# Side-chain swaps in a minibinder against a Simiduia sigma factor

The target is a sigma-70 family RNA polymerase sigma factor from Simiduia, possibly just one domain of it. The site is a mostly helical surface in the C-terminal part of the chain.

Target sequence: MKSNQDHAEQLWQQYASGIVRTLASYELDSQLREDLAQEIFCAIAQSVERILAAENPRAYVFRIAHNVAVDHVARQVRDKAETHEPGQLAQLQEQSSDAGSDCPAEQVHKNQQQAALARAVQQLAAPYRQVILLLLEDLSANEIADVLQVSAGAVRVRINRAKTELRSVLQDGRQ

Starting 67-residue minibinder: MMTRREKLKEALKIIKELGLIGEEAVRKFKLLYLIMNDDPDAYEKFPKELEKEFRKELEEYEKELRQ

Folding the sequences together gives this model.
């Protein structure tokens, strides 16, 4: 018979990749995203019975992830205010990118196209990036509204704004 | 305006040029199609039939790569 810990691990196996994909909308540092993912797993483990009983377990799991991530962001803002160093961002975080610099010349062209797409998503303000990432996880506008605790109308506005910004960025050349 | 079929073909072309396969290709397809879809009032959920069509084309592409 499975324990609650076994169920929590099964839920994590089922939802973790989708959850992790959305974490970039809350935290840009890869190490902090790993810590955040571990906090989310713990919160899921504490809620196994509620998740399994929910009418929509997938939306419930993403709501847990959102709530934990919001608390994480709030702690980051508070900690920076207490240090009184507002300009001290993680300026070294760009060094954590892949070492794929040894790509061939033809691969450099493909990397530029991939970078343009990735840049377009990263250039979205966080609320717009959130709705796009959740929509890509097969959540409906109403489910996204529940996850983010905003109206469905607000979600639809954010989706349309994000589409316009992404379209604009991808149509404009790199001049 | 591009038709649905034209959008599918253009997104698939871009995915192939980027060398994407598997679930990453599916996610990038959804993003590309979302960008090309200019209906301001229509999104309750990404269309399942469209994803199914794309996955079929992706399987053919992945089969070609193995040859």
């Amino acid at each position: 018979m499975k324990s609650n810990q076994d169920h929590a691990e099964q839920l994590w196996q089922q939802y973790a990749s989708g959850i992790v994909r959305t974490l970039a909308s809350y935290e840009l540092d890869s190490q902090l995203r790993e810590d955040l993912a571990q906090e989310i797993f713990c919160a899921i483990a504490q809620s196994v019975e509620r998740i399994l009983a929910a009418e929509n377990p997938r939306a419930y799991v993403f709501r847990i992830a959102h709530n934990v991530a919001v608390d994480h962001v709030a702690r980051q803002v508070r900690d920076k205010a207490e240090t009184h160093e507002p300009g001290q961002l993680a300026q070294l975080q760009e060094q954590s990118s892949d070492a794929g610099s040894d790509c061939p010349a033809e691969q450099v062209h493909k990397n530029q196209q991939q970078a343009a797409l990735a840049r377009a998503v990263q250039q979205l303000a966080a609320p717009y990036r959130q709705v796009i990432l959740l929509l890509l996880e097969d959540l409906s506008a109403n489910e996204i509204a529940d996850v983010l605790q905003v109206s469905a109308g607000a979600v639809r506005v954010r989706i349309n704004r994000a589409k316009t910004e992404l379209r604009s960025v991808l149509q404009d050349g790199r001049q | 305006m591009m038709t649905r079929r034209e959008k599918l073909k253009e997104a698939l072309k871009i995915i192939k040029e980027l060398g994407l396969i598997g679930e990453e290709a599916v996610r990038k397809f959804k993003l590309l199609y979302l960008i090309m879809n200019d209906d301001p009032d229509a999104y309750e959920k990404f269309p399942k039939e469209l994803e199914k069509e794309f996955r079929k084309e992706l399987e053919e592409y992945e089969k070609e790569l193995r040859q």

Every structure and binding outcome here is a computational prediction, and none comes from an assay. Each step is compared with the working design, meaning the best one so far. At the outset that is the starting binder, for which no reliable placement on the target is found.

## Binder helix 2 and the stretch that follows

Step 1 is p.Ile35Leu in the binder's helix 2, where the isoleucine has no contacts that can be trusted. The swap is predicted to impair binding and is dropped. The variant cannot be placed reliably either, so the effect of moving the side chain's branch point is unclear.

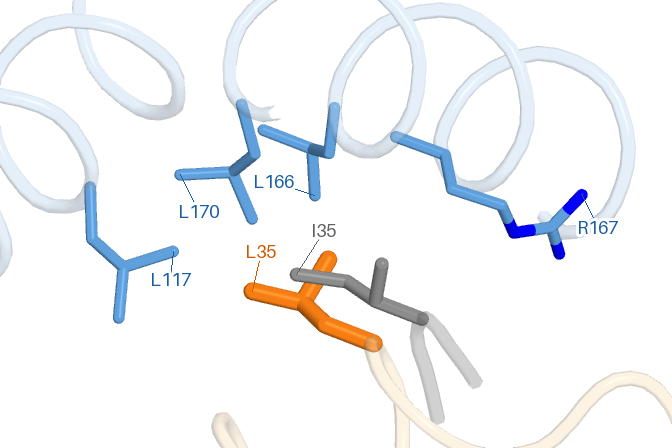
The p.Ile35Leu swap near target Leu117, Leu166, Arg167 and Leu170, with the old side chain gray, the new one orange and target residues blue. Only one of the repeated predictions is pictured each time, with dashes for its possible hydrogen bonds; some don't hold up in repeat predictions, and the text doesn't count them.

Step 2, p.Leu31Trp, enlarges another helix 2 residue whose partners are unknown. Predicted binding is reduced. The binder's position remains uncertain, so no particular clash can be blamed.

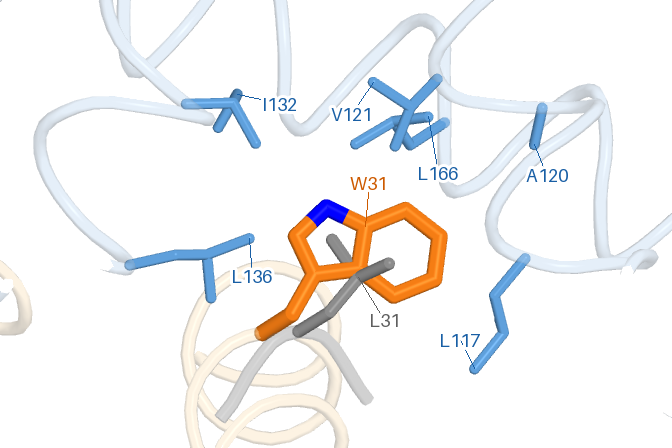
The p.Leu31Trp swap with target Leu117, Val121, Ile132 and Leu136.

Step 3 puts a smaller aromatic in place of the same leucine, with p.Leu31Phe. This is computed to be unfavorable, again without a dependable binding geometry. The position may dislike rings, though the evidence is thin, and Leu31 stays.

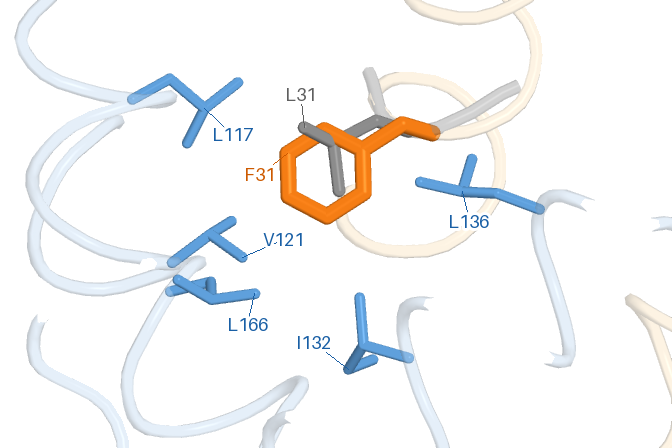
The p.Leu31Phe swap beside target Leu117, Val121, Ile132 and Leu136.

Step 4 moves to the start of helix 3 with p.Pro40Trp, replacing a proline with no established contacts. It is predicted to impair binding and is discarded. No credible complex emerges to explain why.

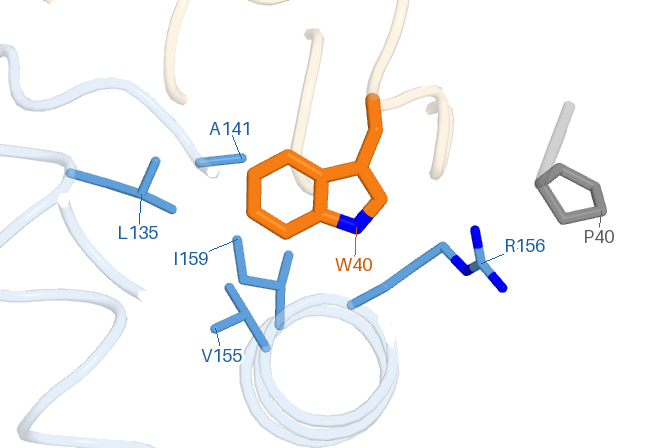
The p.Pro40Trp swap near target Leu135, Arg156 and Ile159, with the old binder overlaid on the new pose.

Step 5, p.Ile35Ala, trims the still unplaced isoleucine to a methyl group. Predicted binding is reduced, so isoleucine remains. Lost hydrophobic surface could be the cause, but the model is too uncertain to show it.

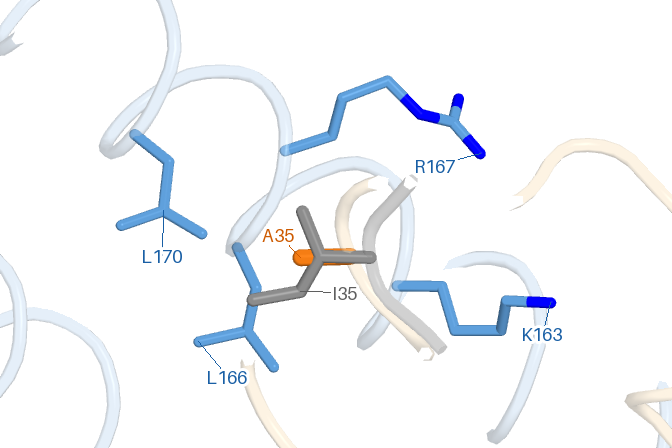
The p.Ile35Ala swap with target Lys163, Leu166, Arg167 and Leu170.

Step 6 is p.Asn37Lys, which adds positive charge to the loop after helix 2, where the asparagine has no known partner. The swap is computed to be unfavorable and is set aside. There are no trustworthy contacts to interpret.

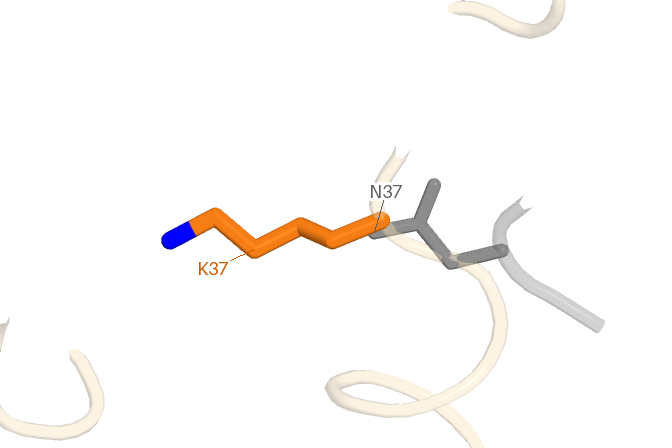
The p.Asn37Lys swap, with no target residue near enough to draw.

In step 7, p.Leu34Val shortens a helix 2 leucine whose contacts are also undefined. Predicted binding is reduced, and leucine is retained. The binder still has no settled position, although valine's shorter reach and weaker helix preference are both possible reasons.

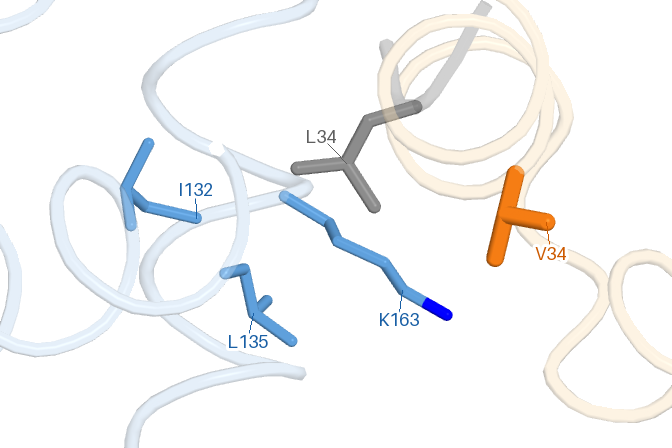
The p.Leu34Val swap alongside target Ile132, Leu135 and Lys163.

Step 8, p.Lys28Glu, reverses the charge of a helix 2 lysine with no assignable contacts. The swap is predicted to improve binding and enters the working design. The binder now docks convincingly, with Glu28 resting against target Leu117. That leucine lies near the start of a target helix, where free backbone NH groups and the helix dipole would plausibly suit a carboxylate better than a lysine.

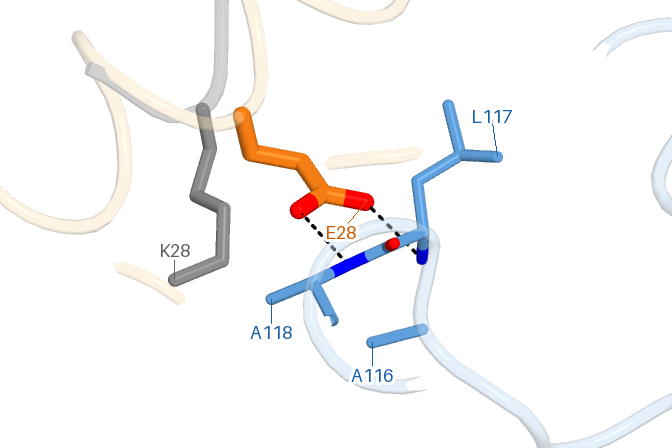
The p.Lys28Glu swap next to target Ala116, Leu117 and Ala118.

## The flanking binder helices, 1 and 3

Step 9 is p.Glu44Gln in helix 3, where the glutamate only grazes target Leu135. Predicted binding is improved, and the swap is kept. Gln44 makes no consistent contact itself, but binder Glu28, Leu31 and Ile35 gain packing against target Ala116, Ala118 and Leu170, respectively. The benefit looks indirect. Removing a negative charge near target Asp138 may let the binder sit better.

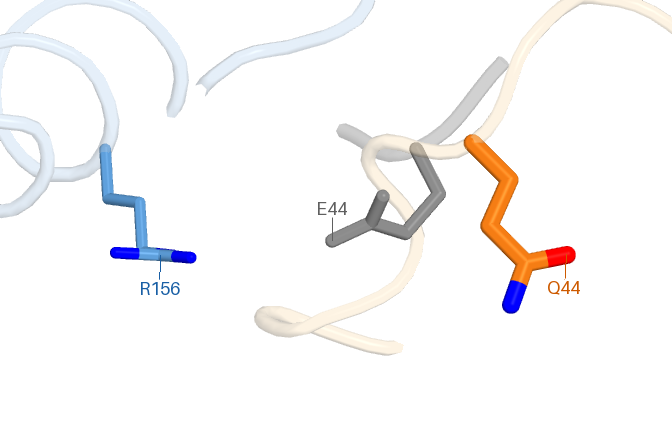
The p.Glu44Gln swap with target Arg156.

Step 10, p.Leu18Gln, replaces a helix 1 leucine lying against target Ala115 and Ala116. It is computed to be favorable and is carried forward. Residue 18 now hydrogen bonds through its backbone to target Gln114 and through its side chain to the backbone of Ala115. Binder Leu20 and Glu28 settle against Ala115, Glu28 leaves Ala116, and binder Glu10 forms a salt bridge with target Arg174. An amide probably suits this edge because it can pair with exposed backbone, which leucine's side chain cannot.

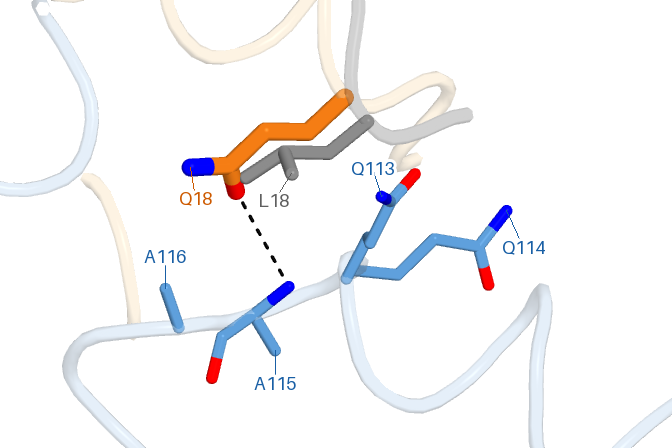
The p.Leu18Gln swap among target Gln113, Gln114, Ala115 and Ala116.

Step 11 is p.Pro47Leu, at a helix 3 proline with no persistent target contact. The swap is predicted to improve binding and joins the working design. Leu47 merely brushes target Asp138, while contacts shift elsewhere. Binder Lys30 gains a hydrogen bond to the backbone of target Leu136, the backbone of binder Asp38 bonds to target Lys163, and binder Pro40 meets target Ile159. In exchange, Asp38 loses its salt bridge to target Arg167, and binder Tyr43 leaves target Arg156 and Ile159. Removing a proline from within the helix likely changes how the binder seats.

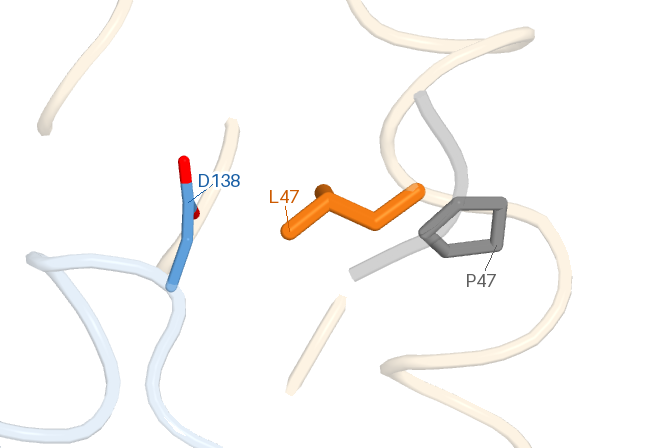
The p.Pro47Leu swap near target Asp138.

## The nonpolar face and the charges around it

Step 12 combines p.Glu10Gln and p.Leu34Glu. Binder Glu10 has no steady partner by this stage, while Leu34 packs against target Leu135 and Lys163. Predicted binding is sharply reduced, and both swaps are rejected. The binder no longer docks reliably. Burying a charge against Leu135 is the likelier cause, even with a lysine nearby, but neither swap is tested alone.

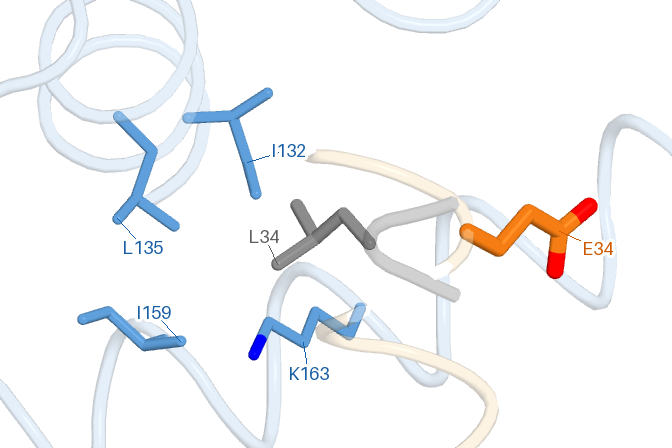
The p.Leu34Glu swap with target Ile132, Leu135, Ile159 and Lys163.

Step 13 revisits p.Ile35Leu in the docked binder. Ile35 touches target Leu117, Lys163, Leu166, Arg167 and Leu170, and its backbone hydrogen bonds to Arg167. Predicted binding is essentially unchanged, so isoleucine stays. Leucine keeps all of these contacts except Leu170, while binder Gln18 and Asn37 lose hydrogen bonds to target Ala115 and Arg167, respectively. The patch appears to tolerate either isomer, though leucine offers no advantage here or in step 1.

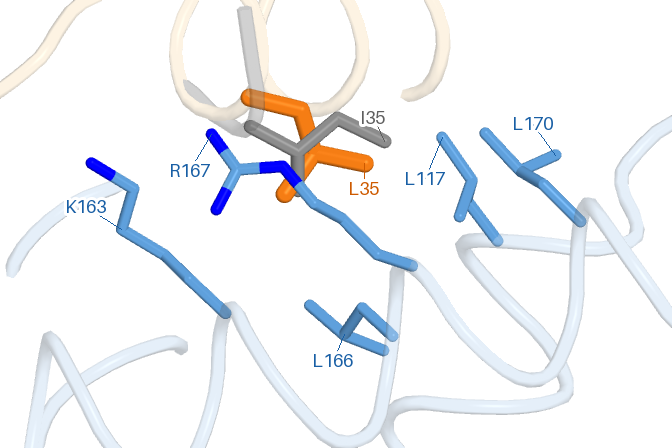
The p.Ile35Leu swap amid target Leu117, Lys163, Leu166, Arg167 and Leu170.

Step 14, p.Asp41Tyr, replaces a helix 3 aspartate that forms a salt bridge with target Arg156. The swap is computed to be strongly unfavorable and is dropped. Tyr41 finds no lasting partner. Binder Lys30 also loses its salt bridge to target Asp138, and binder Leu20 comes away from target Gln114. This suggests that the charge pair with Arg156 helps position the whole binder.

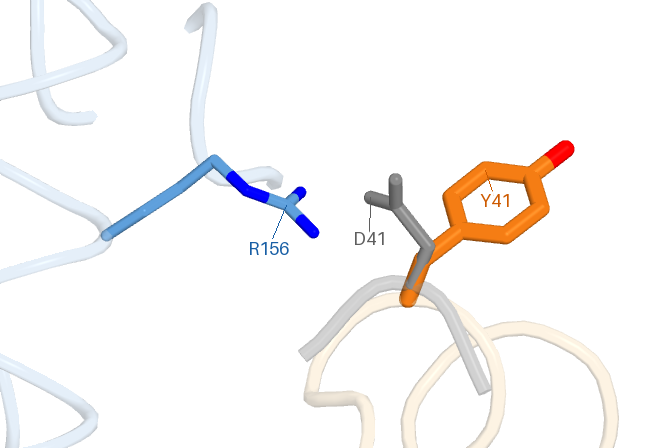
The p.Asp41Tyr swap beside target Arg156.

Step 15 is p.Lys30Trp in helix 2. The lysine lies along target Leu136, hydrogen bonds to its backbone and pairs with Asp138. The swap is predicted to impair binding severely, so Lys30 remains. The variant has no dependable docked position. Lysine offers a slim nonpolar stem with a charged tip, and a bulky neutral ring presumably cannot do both jobs.

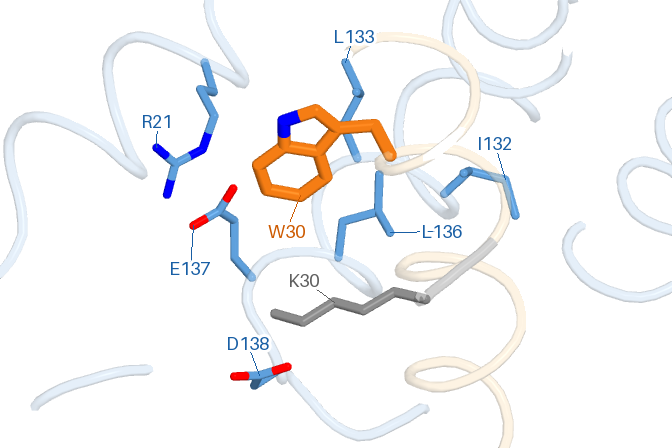
The p.Lys30Trp variant overlaid on the earlier design's pose, with target Arg21, Leu136, Glu137 and Asp138.

## The binder loop and the start of helix 3

Step 16 pairs p.Asn37Val with p.Pro40Ile. The backbone of binder Asn37 hydrogen bonds to target Lys163 and Arg167, and Pro40 sits against target Arg156 and Ile159. Predicted binding is improved, and both swaps are adopted. Val37 preserves the backbone bonds, while Ile40 keeps the proline's contacts and also reaches target Leu135. A medium-sized aliphatic group may fill this spot well, but the credit cannot be divided between the two swaps.

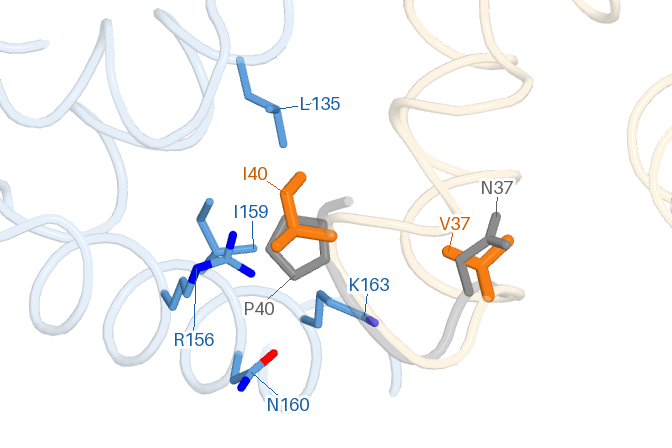
The p.Pro40Ile and p.Asn37Val swaps near target Leu135, Arg156, Ile159 and Lys163.

Step 17, p.Asp41Glu, lengthens the acid paired with target Arg156. Predicted binding is about the same, and aspartate stays. Glu41 maintains the salt bridge. Taken with the tyrosine result, this implies that the negative charge matters more than the exact length.

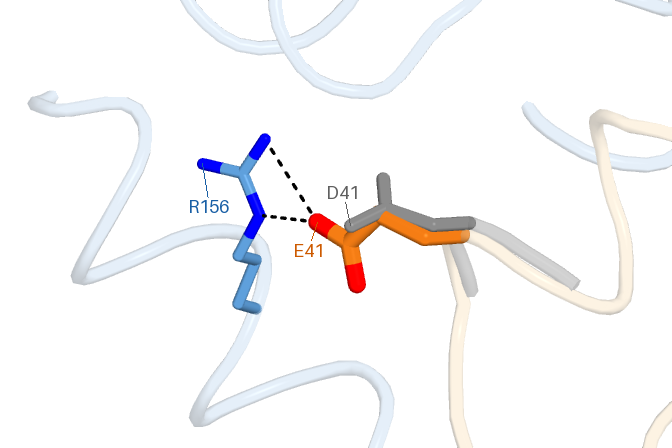
The p.Asp41Glu swap with target Arg156.

## The whole interface

The best design is the one from step 16, carrying p.Leu18Gln, p.Lys28Glu, p.Asn37Val, p.Pro40Ile, p.Glu44Gln and p.Pro47Leu. Its predicted binding is greatly improved over the start, and its interface is modelled with confidence.

Final sequence: MMTRREKLKEALKIIKEQGLIGEEAVREFKLLYLIMVDDIDAYQKFLKELEKEFRKELEEYEKELRQ

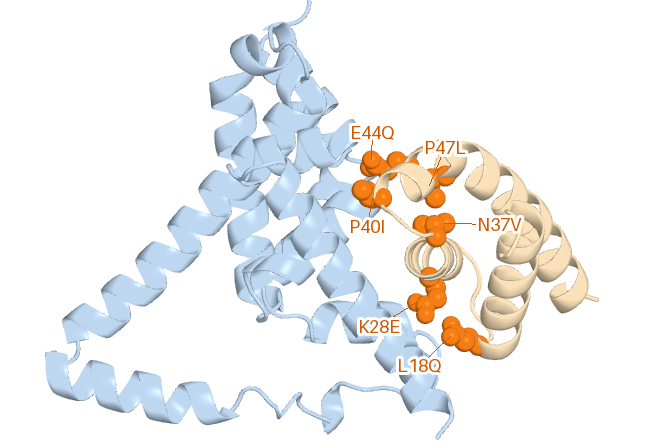
The final complex, with the target pale blue, the binder pale orange and side chains that differ from the start as orange spheres.

The predictions favor an aliphatic face on binder helix 2. Leu31, Leu32, Leu34 and Ile35 together cover target Leu117, Val121, Leu135, Leu136, Leu166 and Leu170, and binder Ile40 extends the packing to target Ile159.

Around that face, they favor specific polar partners. Binder Glu28 ends up hydrogen bonded to the backbone of target Ala116, Leu117 and Ala118. Position 30 suits a lysine facing target Leu136 and Asp138, and position 41 suits either acid facing Arg156. The binder's backbone at 35, 37 and 38 engages target Lys163 and Arg167. Glutamine is preferred at 44, where it finally bonds to the backbone of target Leu139. Gln18 and Leu47 are also favored, although neither holds a steady contact in the final model.

The clearest things to avoid are the large aromatics tried at binder positions 30 and 41, lysine at 28 and, probably, an acid at 34. Weaker evidence, from designs with no reliable placement, argues against aromatics at 31 or 40, smaller side chains at 34 or 35, and lysine at 37.